Designing a minibinder against a histidine kinase

The surface covered by the binder consisted of two helical stretches of a histidine kinase and the loops beside them. One stretch presented mostly small or uncharged side chains, while the other carried several negatively charged aspartates. The binder was a 68-residue miniprotein that laid a helix against each.

Target sequence: MPTPPVRTVAVIDDDRRVLTSLANLLASGGYGTRAYESALDFFSDGHSGLVCVITDLGMRPIDGIQVLDRTVHSDAATPVIIITGKPSEHAEDYYLQRGALGFFRKPVDGDALLDLLDSIA

Starting binder sequence: QNESNYSPAQKRAARRKKDEGNALERWYQGAVEGASGKQREKHRAQFERLDAKLDAKFKKEMAELAKQ

The two are predicted to dock like this:
Amino acid sequence: MPTPPVRTVAVIDDDRRVLTSLANLLASGGYGTRAYESALDFFSDGHSGLVCVITDLGMRPIDGIQVLDRTVHSDAATPVIIITGKPSEHAEDYYLQRGALGFFRKPVDGDALLDLLDSIA
Amino acid sequence: QNESNYSPAQKRAARRKKDEGNALERWYQGAVEGASGKQREKHRAQFERLDAKLDAKFKKEMAELAKQ
Repeated sequence: MPTPPVRTVAVIDDDRRVLTSLANLLASGGYGTRAYESALDFFSDGHSGLVCVITDLGMRPIDGIQVLDRTVHSDAATPVIIITGKPSEHAEDYYLQRGALGFFRKPVDGDALLDLLDSIA
Repeated sequence: QNESNYSPAQKRAARRKKDEGNALERWYQGAVEGASGKQREKHRAQFERLDAKLDAKFKKEMAELAKQ
């Protein structure tokens, strides 16, 4: 039985309800998900084999800006999408200029998120 | 009238569509849980659009597979 490659997205958020919601949304679009409750767990696992990383901003002790910076400057240059639940400390353009592929407020517009992912995969 | 005429590739596509649809249902049920009336309306509209995209993707895939 052939096993086509699964396009896998990492999702990082300390709220398990957000992780579950995003995992279901991504699966509806044909994406696999690797879910992480912290940036430390994500960095420990590495980001090989990913088509994208979706990260919350307001995590501790390592925040989403650090995930953005380390991931977009990695050898694979994996795209990063930012999701935030509250007004961010910086304007959206700040994150885009740092290399983010996209920026969404919670609750995430599922149509827009999947359209963006489909554009790169 | 029955899917026994599907090729192996068409059967795999149908299974993927079923799995993707089930995931969309789970997303929808989670999204509307505890939501207000206006939030539920927005989530219903999102669900309908995503369901239509899923159906369109499946129809396109099946049409391409039928050319083989």

At the outset, the binder's first helix used Glu20, Ala23, Leu24, Arg26 and Trp27 to cover target residues between Asn24 and Gly30. On its second helix, Leu50 touched the target's Asp111, while Arg49 and Lys53 formed salt bridges with Asp111 and Asp115, respectively.

Every structure and binding effect described here was computed rather than measured. Each candidate was made by mutating the running best binder and was then compared with it.

Candidate 1. The variant with glutamate 20 to glutamine and alanine 31 to serine showed improved predicted binding. Glu20 had rested against the target's Ser28 and Gly30. Gln20 kept that position and added a hydrogen bond to the Ser28 backbone, plausibly because an amide can donate a hydrogen bond where a charged carboxylate cannot. Ser31 only grazed the target's Ser21. The glutamine offered the clearer explanation, although the mutations were not tested separately. Both entered the running best.

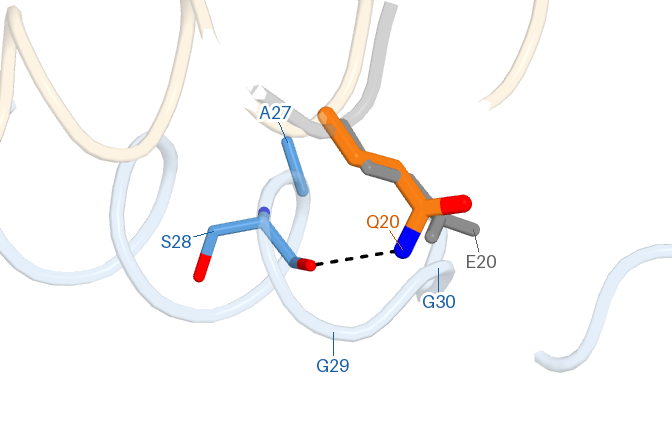
Glutamate 20 to glutamine near target Ser28 and Gly30, with the old side chain gray, the new one orange and target residues blue. The close-ups each come from a single predicted structure, whose polar contacts are dashed; the text goes by what most predictions agree on, which may be fewer bonds.

Candidate 2. For arginine 26 to leucine with leucine 50 to arginine, the short version was likely worse binding. Leu26 still touched the target's Asn24 but could not make the hydrogen bond that Arg26 had supplied. Arg50 reached the target's Leu114 and formed salt bridges with Asp111 and Asp115. The lost hydrogen bond may have outweighed those gains, or another positive charge may have sat poorly between the binder's Arg49 and Lys53. Neither mutation was kept.

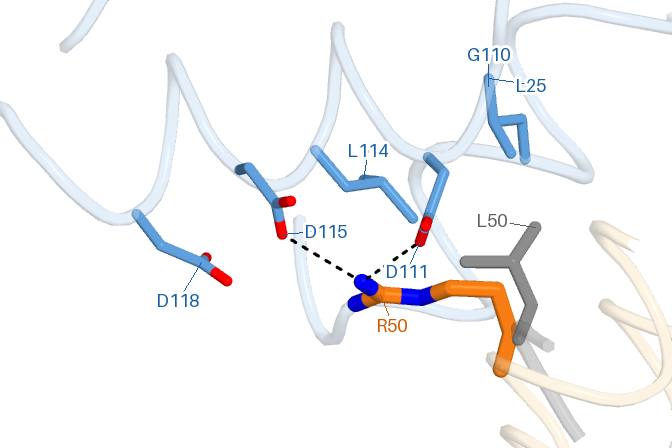
Leucine 50 to arginine near target Asp111, Leu114 and Asp115.

Candidate 3. The expected effect on affinity of valine 32 to isoleucine with leucine 50 to isoleucine was beneficial. Position 32 made no lasting contact with the target in either form. Leu50 had touched only the target's Asp111, whereas Ile50 also met Leu114, a natural hydrophobic partner. Nearby, the binder's Gln46 settled against the target's Asp109 and hydrogen-bonded to the Gly110 backbone. The pair may have seated the second helix more snugly, and both mutations were carried forward.

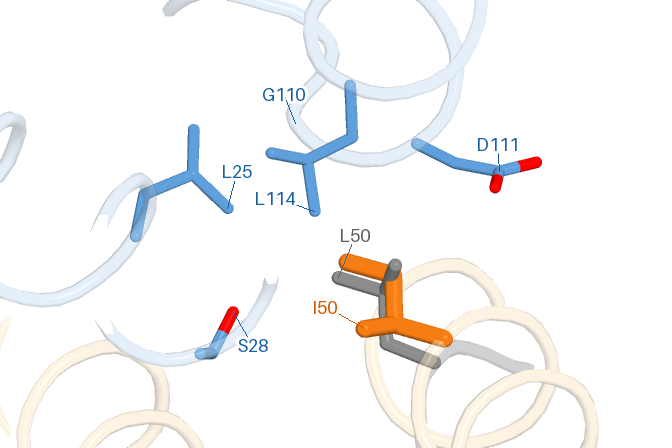
Leucine 50 to isoleucine near target Asp111 and Leu114.

Candidate 4. With arginine 26 to threonine and tryptophan 27 to phenylalanine in place, predicted binding fell sharply. Arg26 and Trp27 had together covered the target's Asn24 and Leu25. With smaller side chains there, the binder was modelled in a different location. Thr26 lay along target residues Gln97 to Gly99, hydrogen-bonding to the Gln97 backbone, and Phe27 met Val72 and Ala77 to Pro79. The move suggested that the original pair helped to locate the binder. The running best was unchanged.

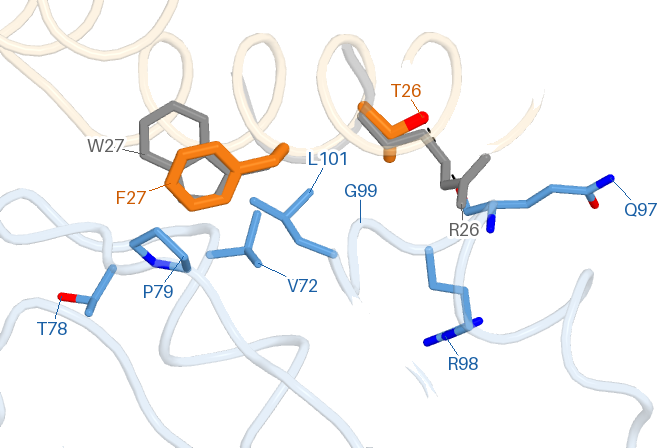
Tryptophan 27 to phenylalanine and arginine 26 to threonine in an overlay of the two designs, with target Val72, Pro79, Gln97 and Arg98.

Candidate 5. The combination of alanine 23 to serine, arginine 26 to tyrosine and glutamine 39 to asparagine was evaluated, and the computed call was strongly unfavorable. The binder could not be placed reliably, so there were no new contacts to interpret. Previously, Ala23 had fitted against the target's Ala27 and Ser28, Arg26 had hydrogen-bonded to Asn24, and Gln39 had brushed Pro107. Exchanging the flexible arginine for a rigid ring was one possible cause. All three mutations were dropped.

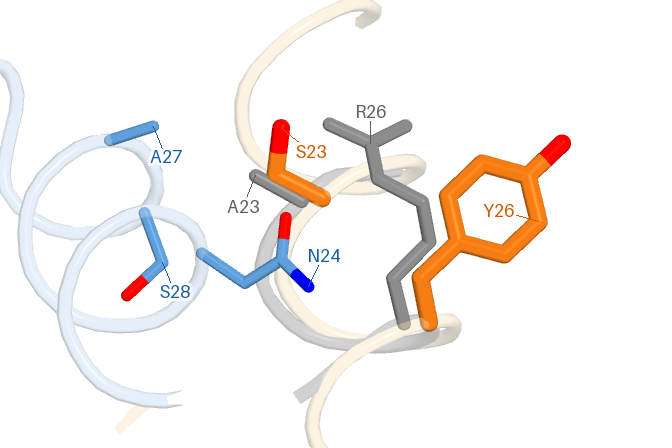
Alanine 23 to serine and arginine 26 to tyrosine in an overlay of the two designs, with target Asn24, Ala27 and Ser28.

Candidate 6. The variant with glycine 30 to alanine, glycine 34 to arginine and glutamine 46 to lysine showed greatly reduced predicted binding. Neither glycine had made lasting contact, but Gln46 had engaged the target's Asp109 and Gly110. The binder now sat elsewhere, with Ala30 against the target's Val72, Arg34 touching His73 and salt-bridged to Asp69, and Lys46 hydrogen-bonded to the Ala76 backbone. Losing the glutamine may have mattered, as might restricting the backbone at the glycines. The candidate was set aside.

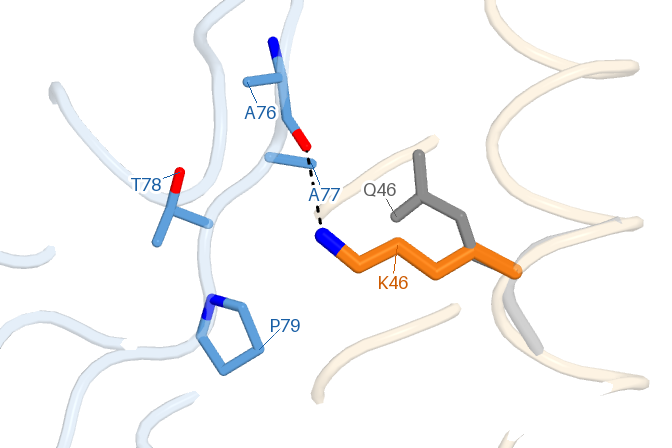
Glutamine 46 to lysine in an overlay of the two designs, with target Ala76, Ala77, Thr78 and Pro79.

Candidate 7. For glutamine 20 to serine with tryptophan 27 to histidine, the short version was likely much worse binding. Ser20 preserved the hydrogen bond to the target's Ser28 backbone but no longer reached Gly30. His27 still touched the target's Asn24 and Leu25 and added a hydrogen bond to Ser21. However, the binder shifted: Gln46 left the target's Asp109, and Lys57 lost a salt bridge it had been making with Asp118. Smaller side chains on one helix thus seemed to unsettle the other. Neither mutation was retained.

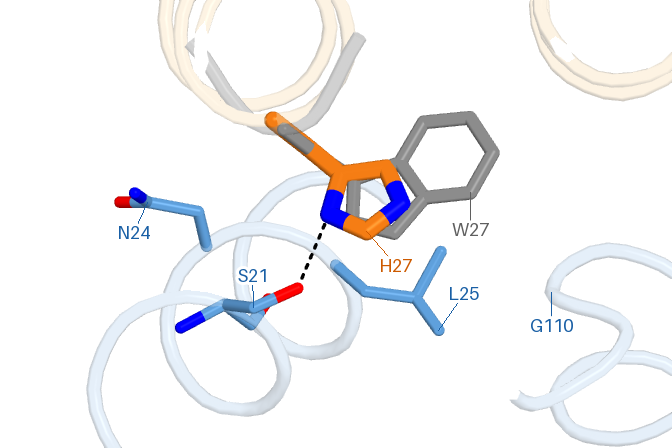
Tryptophan 27 to histidine near target Ser21, Asn24 and Leu25.

Candidate 8. The expected effect on affinity of glutamine 46 to lysine with lysine 59 to arginine was severely detrimental. No dependable arrangement of the complex emerged. Lys59 had been out of steady contact and its replacement was conservative, so suspicion fell on position 46, as in candidate 6. Lysine might seem suited to an acidic surface, but the glutamine amide probably fitted the target's Asp109 and Gly110 in a way that charge could not replace. The running best stood.

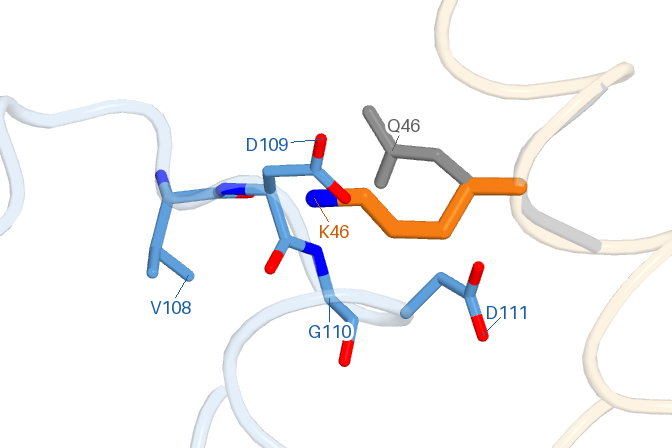
Glutamine 46 to lysine in an overlay of the two designs, with target Asp109, Gly110 and Asp111.

Candidate 9. With histidine 43 to phenylalanine, aspartate 55 to lysine and lysine 57 to arginine in place, predicted binding rose. His43 had only skimmed the target's Pro107, whereas Phe43 rested against it, as aromatic rings often do with proline. Arg57 maintained the salt bridge to the target's Asp118. Position 55 remained out of contact, although reversing its charge may have suited the acidic surface from a distance. No single mutation could be credited, and all three joined the running best. In this design, the binder's Gln46 and Lys53 also reached the target's Asp111.

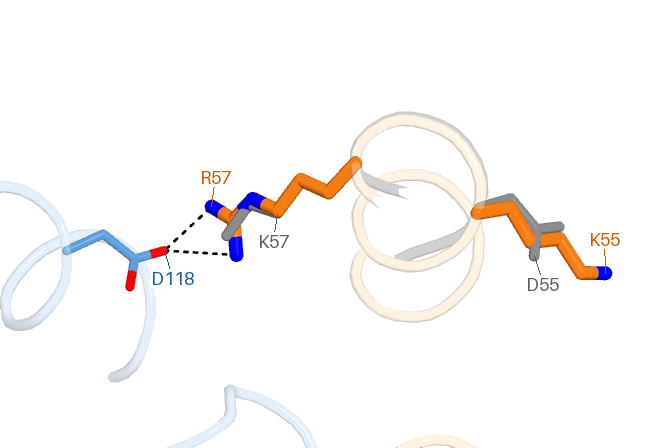
Lysine 57 to arginine and aspartate 55 to lysine, shown with target Asp118.

Candidate 10. Leucine 24 to isoleucine with arginine 26 to glutamate was evaluated, and the computed call was unfavorable. The binder's Ile24 touched the target's Ser28 just as the leucine had. Glu26, shorter than arginine and opposite in charge, lost the hydrogen bond to the target's Asn24 and hardly reached that residue. Position 26 was therefore the likelier cause, in keeping with candidate 2. Both mutations were discarded.

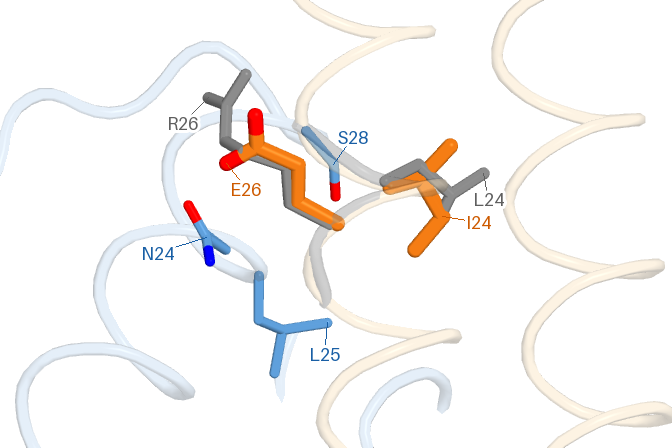
Leucine 24 to isoleucine and arginine 26 to glutamate near target Asn24, Leu25 and Ser28.

Candidate 11. The variant with alanine 23 to glutamine and leucine 24 to valine showed much weaker predicted binding. Its position on the target was left uncertain. Ala23 had lain against the target's Ala27 and Ser28, and Leu24 against Ser28. Helices that meet through such small residues approach closely, so glutamine may have been too bulky. Valine also has less reach than leucine and is less suited to a helix. The running best kept its original pair.

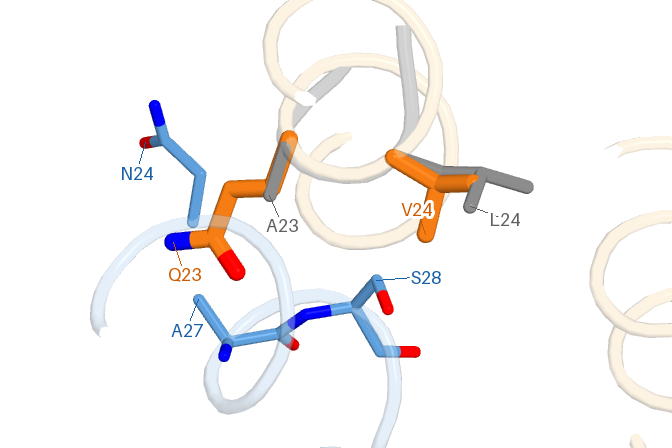
Alanine 23 to glutamine and leucine 24 to valine in an overlay of the two designs, with target Asn24, Ala27 and Ser28.

Candidate 12. For arginine 12 to leucine, arginine 26 to asparagine and tryptophan 27 to isoleucine, the short version was likely far worse binding. The prediction gave no trustworthy placement. Arg12 had made only glancing contact with the target's Met1, while Arg26 and Trp27 had covered Asn24 and Leu25. As in candidate 4, shrinking both of these neighbors probably removed an anchor of the first helix. Nothing was carried forward.

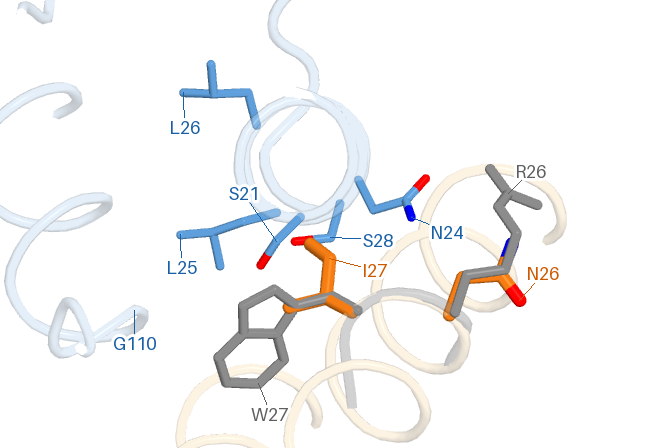
Tryptophan 27 to isoleucine and arginine 26 to asparagine in an overlay of the two designs, with target Ser21, Asn24 and Leu25.

Candidate 13. The expected effect on affinity of arginine 12 to threonine, alanine 23 to serine and glutamine 68 to leucine was negligible. Thr12 gave up the faint contact with the target's Met1, which Leu68 now touched. Ser23 stayed against the target's Ala27 and Ser28 and also met Asn24, while the binder's Gln20 slipped off Gly30. A small serine thus appeared tolerable at position 23, making it a less likely culprit in candidate 5. The running best was not replaced.

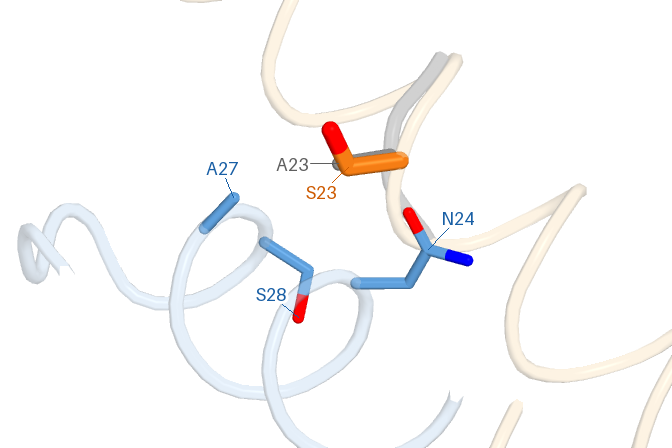
Alanine 23 to serine near target Asn24, Ala27 and Ser28.

Candidate 14. With glutamine 46 to arginine and isoleucine 50 to asparagine in place, predicted binding fell steeply. Arg46 formed a salt bridge with the target's Asp111 but gave up Asp109 and the Gly110 backbone. Asn50 hydrogen-bonded to the same Asp111 and lost the hydrophobic contact with Leu114. Meanwhile, the binder's Arg49 no longer rested against Asp111, and Lys53 and Arg57 lost their bridges to Asp111 and Asp118, respectively. Crowding polar groups around one aspartate apparently disrupted a broader network. Neither mutation was adopted.

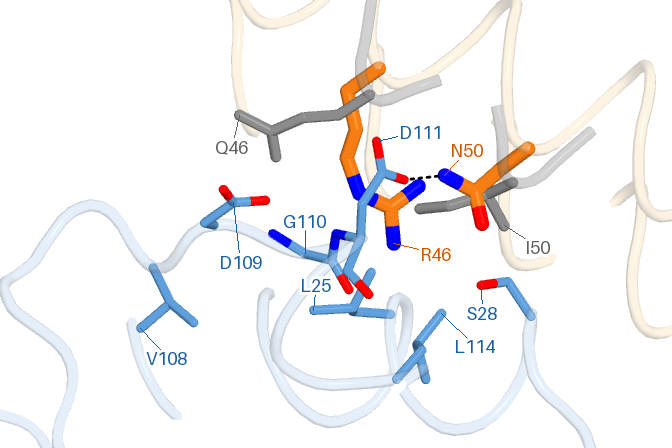
Glutamine 46 to arginine and isoleucine 50 to asparagine near target Asp109, Gly110, Asp111 and Leu114.

Candidate 15. Glutamine 39 to leucine with phenylalanine 43 to leucine was evaluated, and the computed call was neutral. Leu43 lost the phenylalanine's contact with the target's Pro107, while Leu39 lay against that proline, which Gln39 had scarcely reached. The changes may have cancelled, with a hydrophobic side chain covering the proline from either position, or this contact may simply have mattered little. The running best remained as it was.

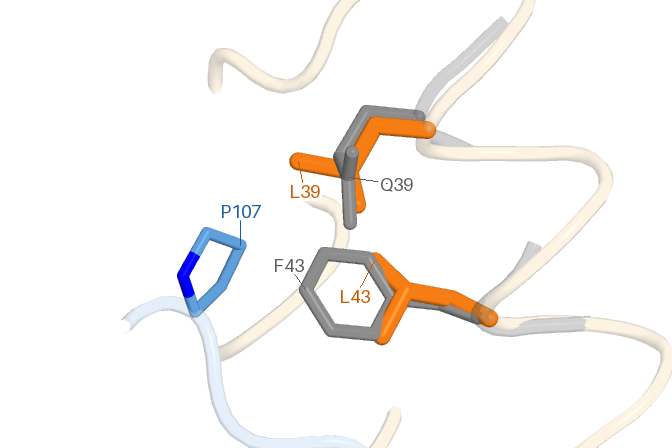
Glutamine 39 to leucine and phenylalanine 43 to leucine near target Pro107.

Candidate 16. The variant with glutamine 20 to asparagine and glutamine 46 to glutamate showed markedly reduced predicted binding. The complex could not be modelled with confidence. The glutamines had hydrogen-bonded to the target backbone at Ser28 and Gly110, respectively. Asparagine kept the amide but shortened its reach, while glutamate kept the length but would have brought negative charge toward the target's Asp109 and Asp111. Either could have been responsible, and both were rejected.

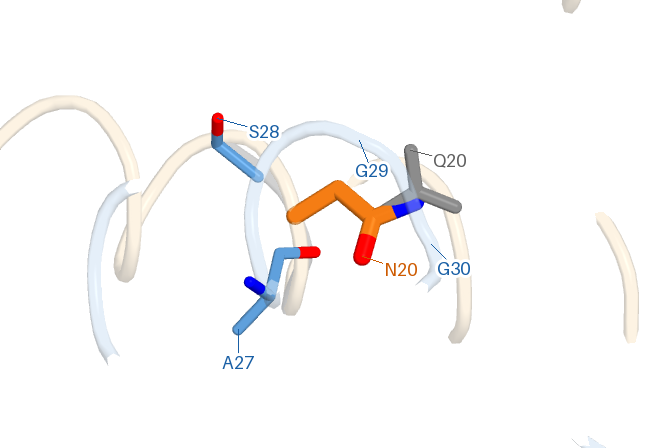
Glutamine 20 to asparagine in an overlay of the two designs, with target Ser28, Gly29 and Gly30.

Candidate 17. For glutamine 20 to tyrosine, isoleucine 50 to histidine and lysine 53 to histidine, the short version was likely much worse binding. Tyr20 covered the target's Ser28 and Gly30 without the glutamine's hydrogen bond. His50 left the target's Asp111 and Leu114 and bonded to the Ser28 backbone instead. His53, short and usually uncharged, lost the lysine's bridges to Asp111 and Asp115. The binder's Gln46 and Arg57 also let go of Asp109 and Asp118, respectively, suggesting a general loosening of the second helix. None of the mutations was kept.

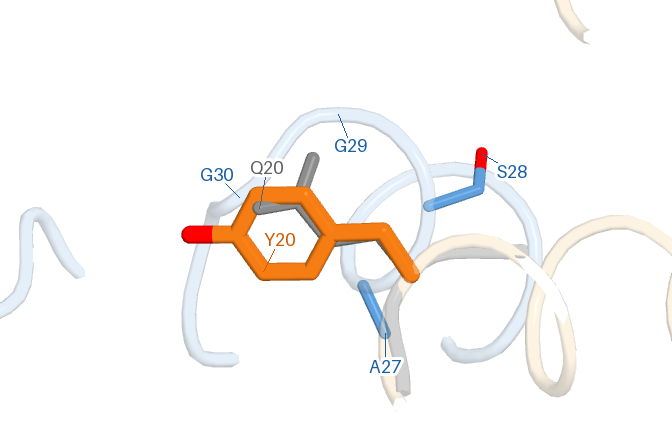
Glutamine 20 to tyrosine near target Ser28, Gly29 and Gly30.

The best design overall was candidate 9, which also carried the mutations of candidates 1 and 3. It was predicted to bind far better than the starting design, and its interface was modelled with confidence.

Final binder sequence: QNESNYSPAQKRAARRKKDQGNALERWYQGSIEGASGKQREKFRAQFERIDAKLKARFKKEMAELAKQ

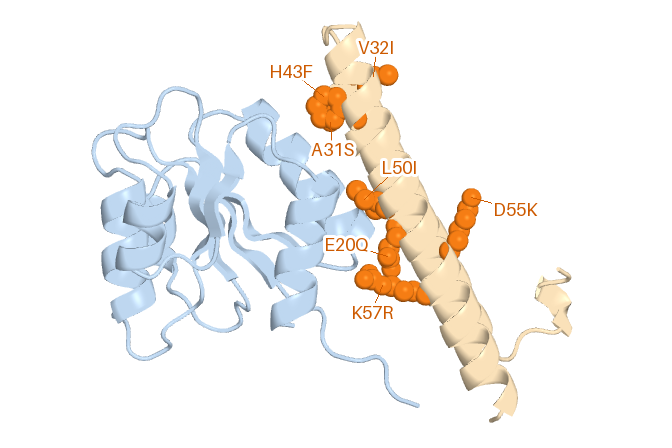
The whole final complex, with the target pale blue, the binder pale orange and side chains that differ from the start as orange spheres.

Because mutations always came in groups, what this target wanted at each position remained an inference. On the binder's first helix, the predictions favored glutamine at 20 to reach the target's Ser28 backbone, a small residue at 23 and leucine at 24 beside Ser28. They also favored arginine at 26 to hydrogen-bond with the target's Asn24, and a large tryptophan at 27 over Asn24 and Leu25.

On the second helix, the predictions favored a neutral glutamine at 46 against the target's Asp109 and Gly110, and a hydrophobic isoleucine at 50 against Leu114. Long, positive side chains at 49, 53 and 57 matched the target's Asp111, Asp115 and Asp118. Its Pro107 accepted hydrophobic cover from binder position 39 or 43.

The predictions argued against replacing Arg26 or Trp27, enlarging position 23 much beyond serine, shortening Gln20, putting either charge at 46, or making position 50 polar. New salt bridges and hydrogen bonds were no guarantee of better predicted binding, and the favored designs kept both helices seated while adding to the contacts already present.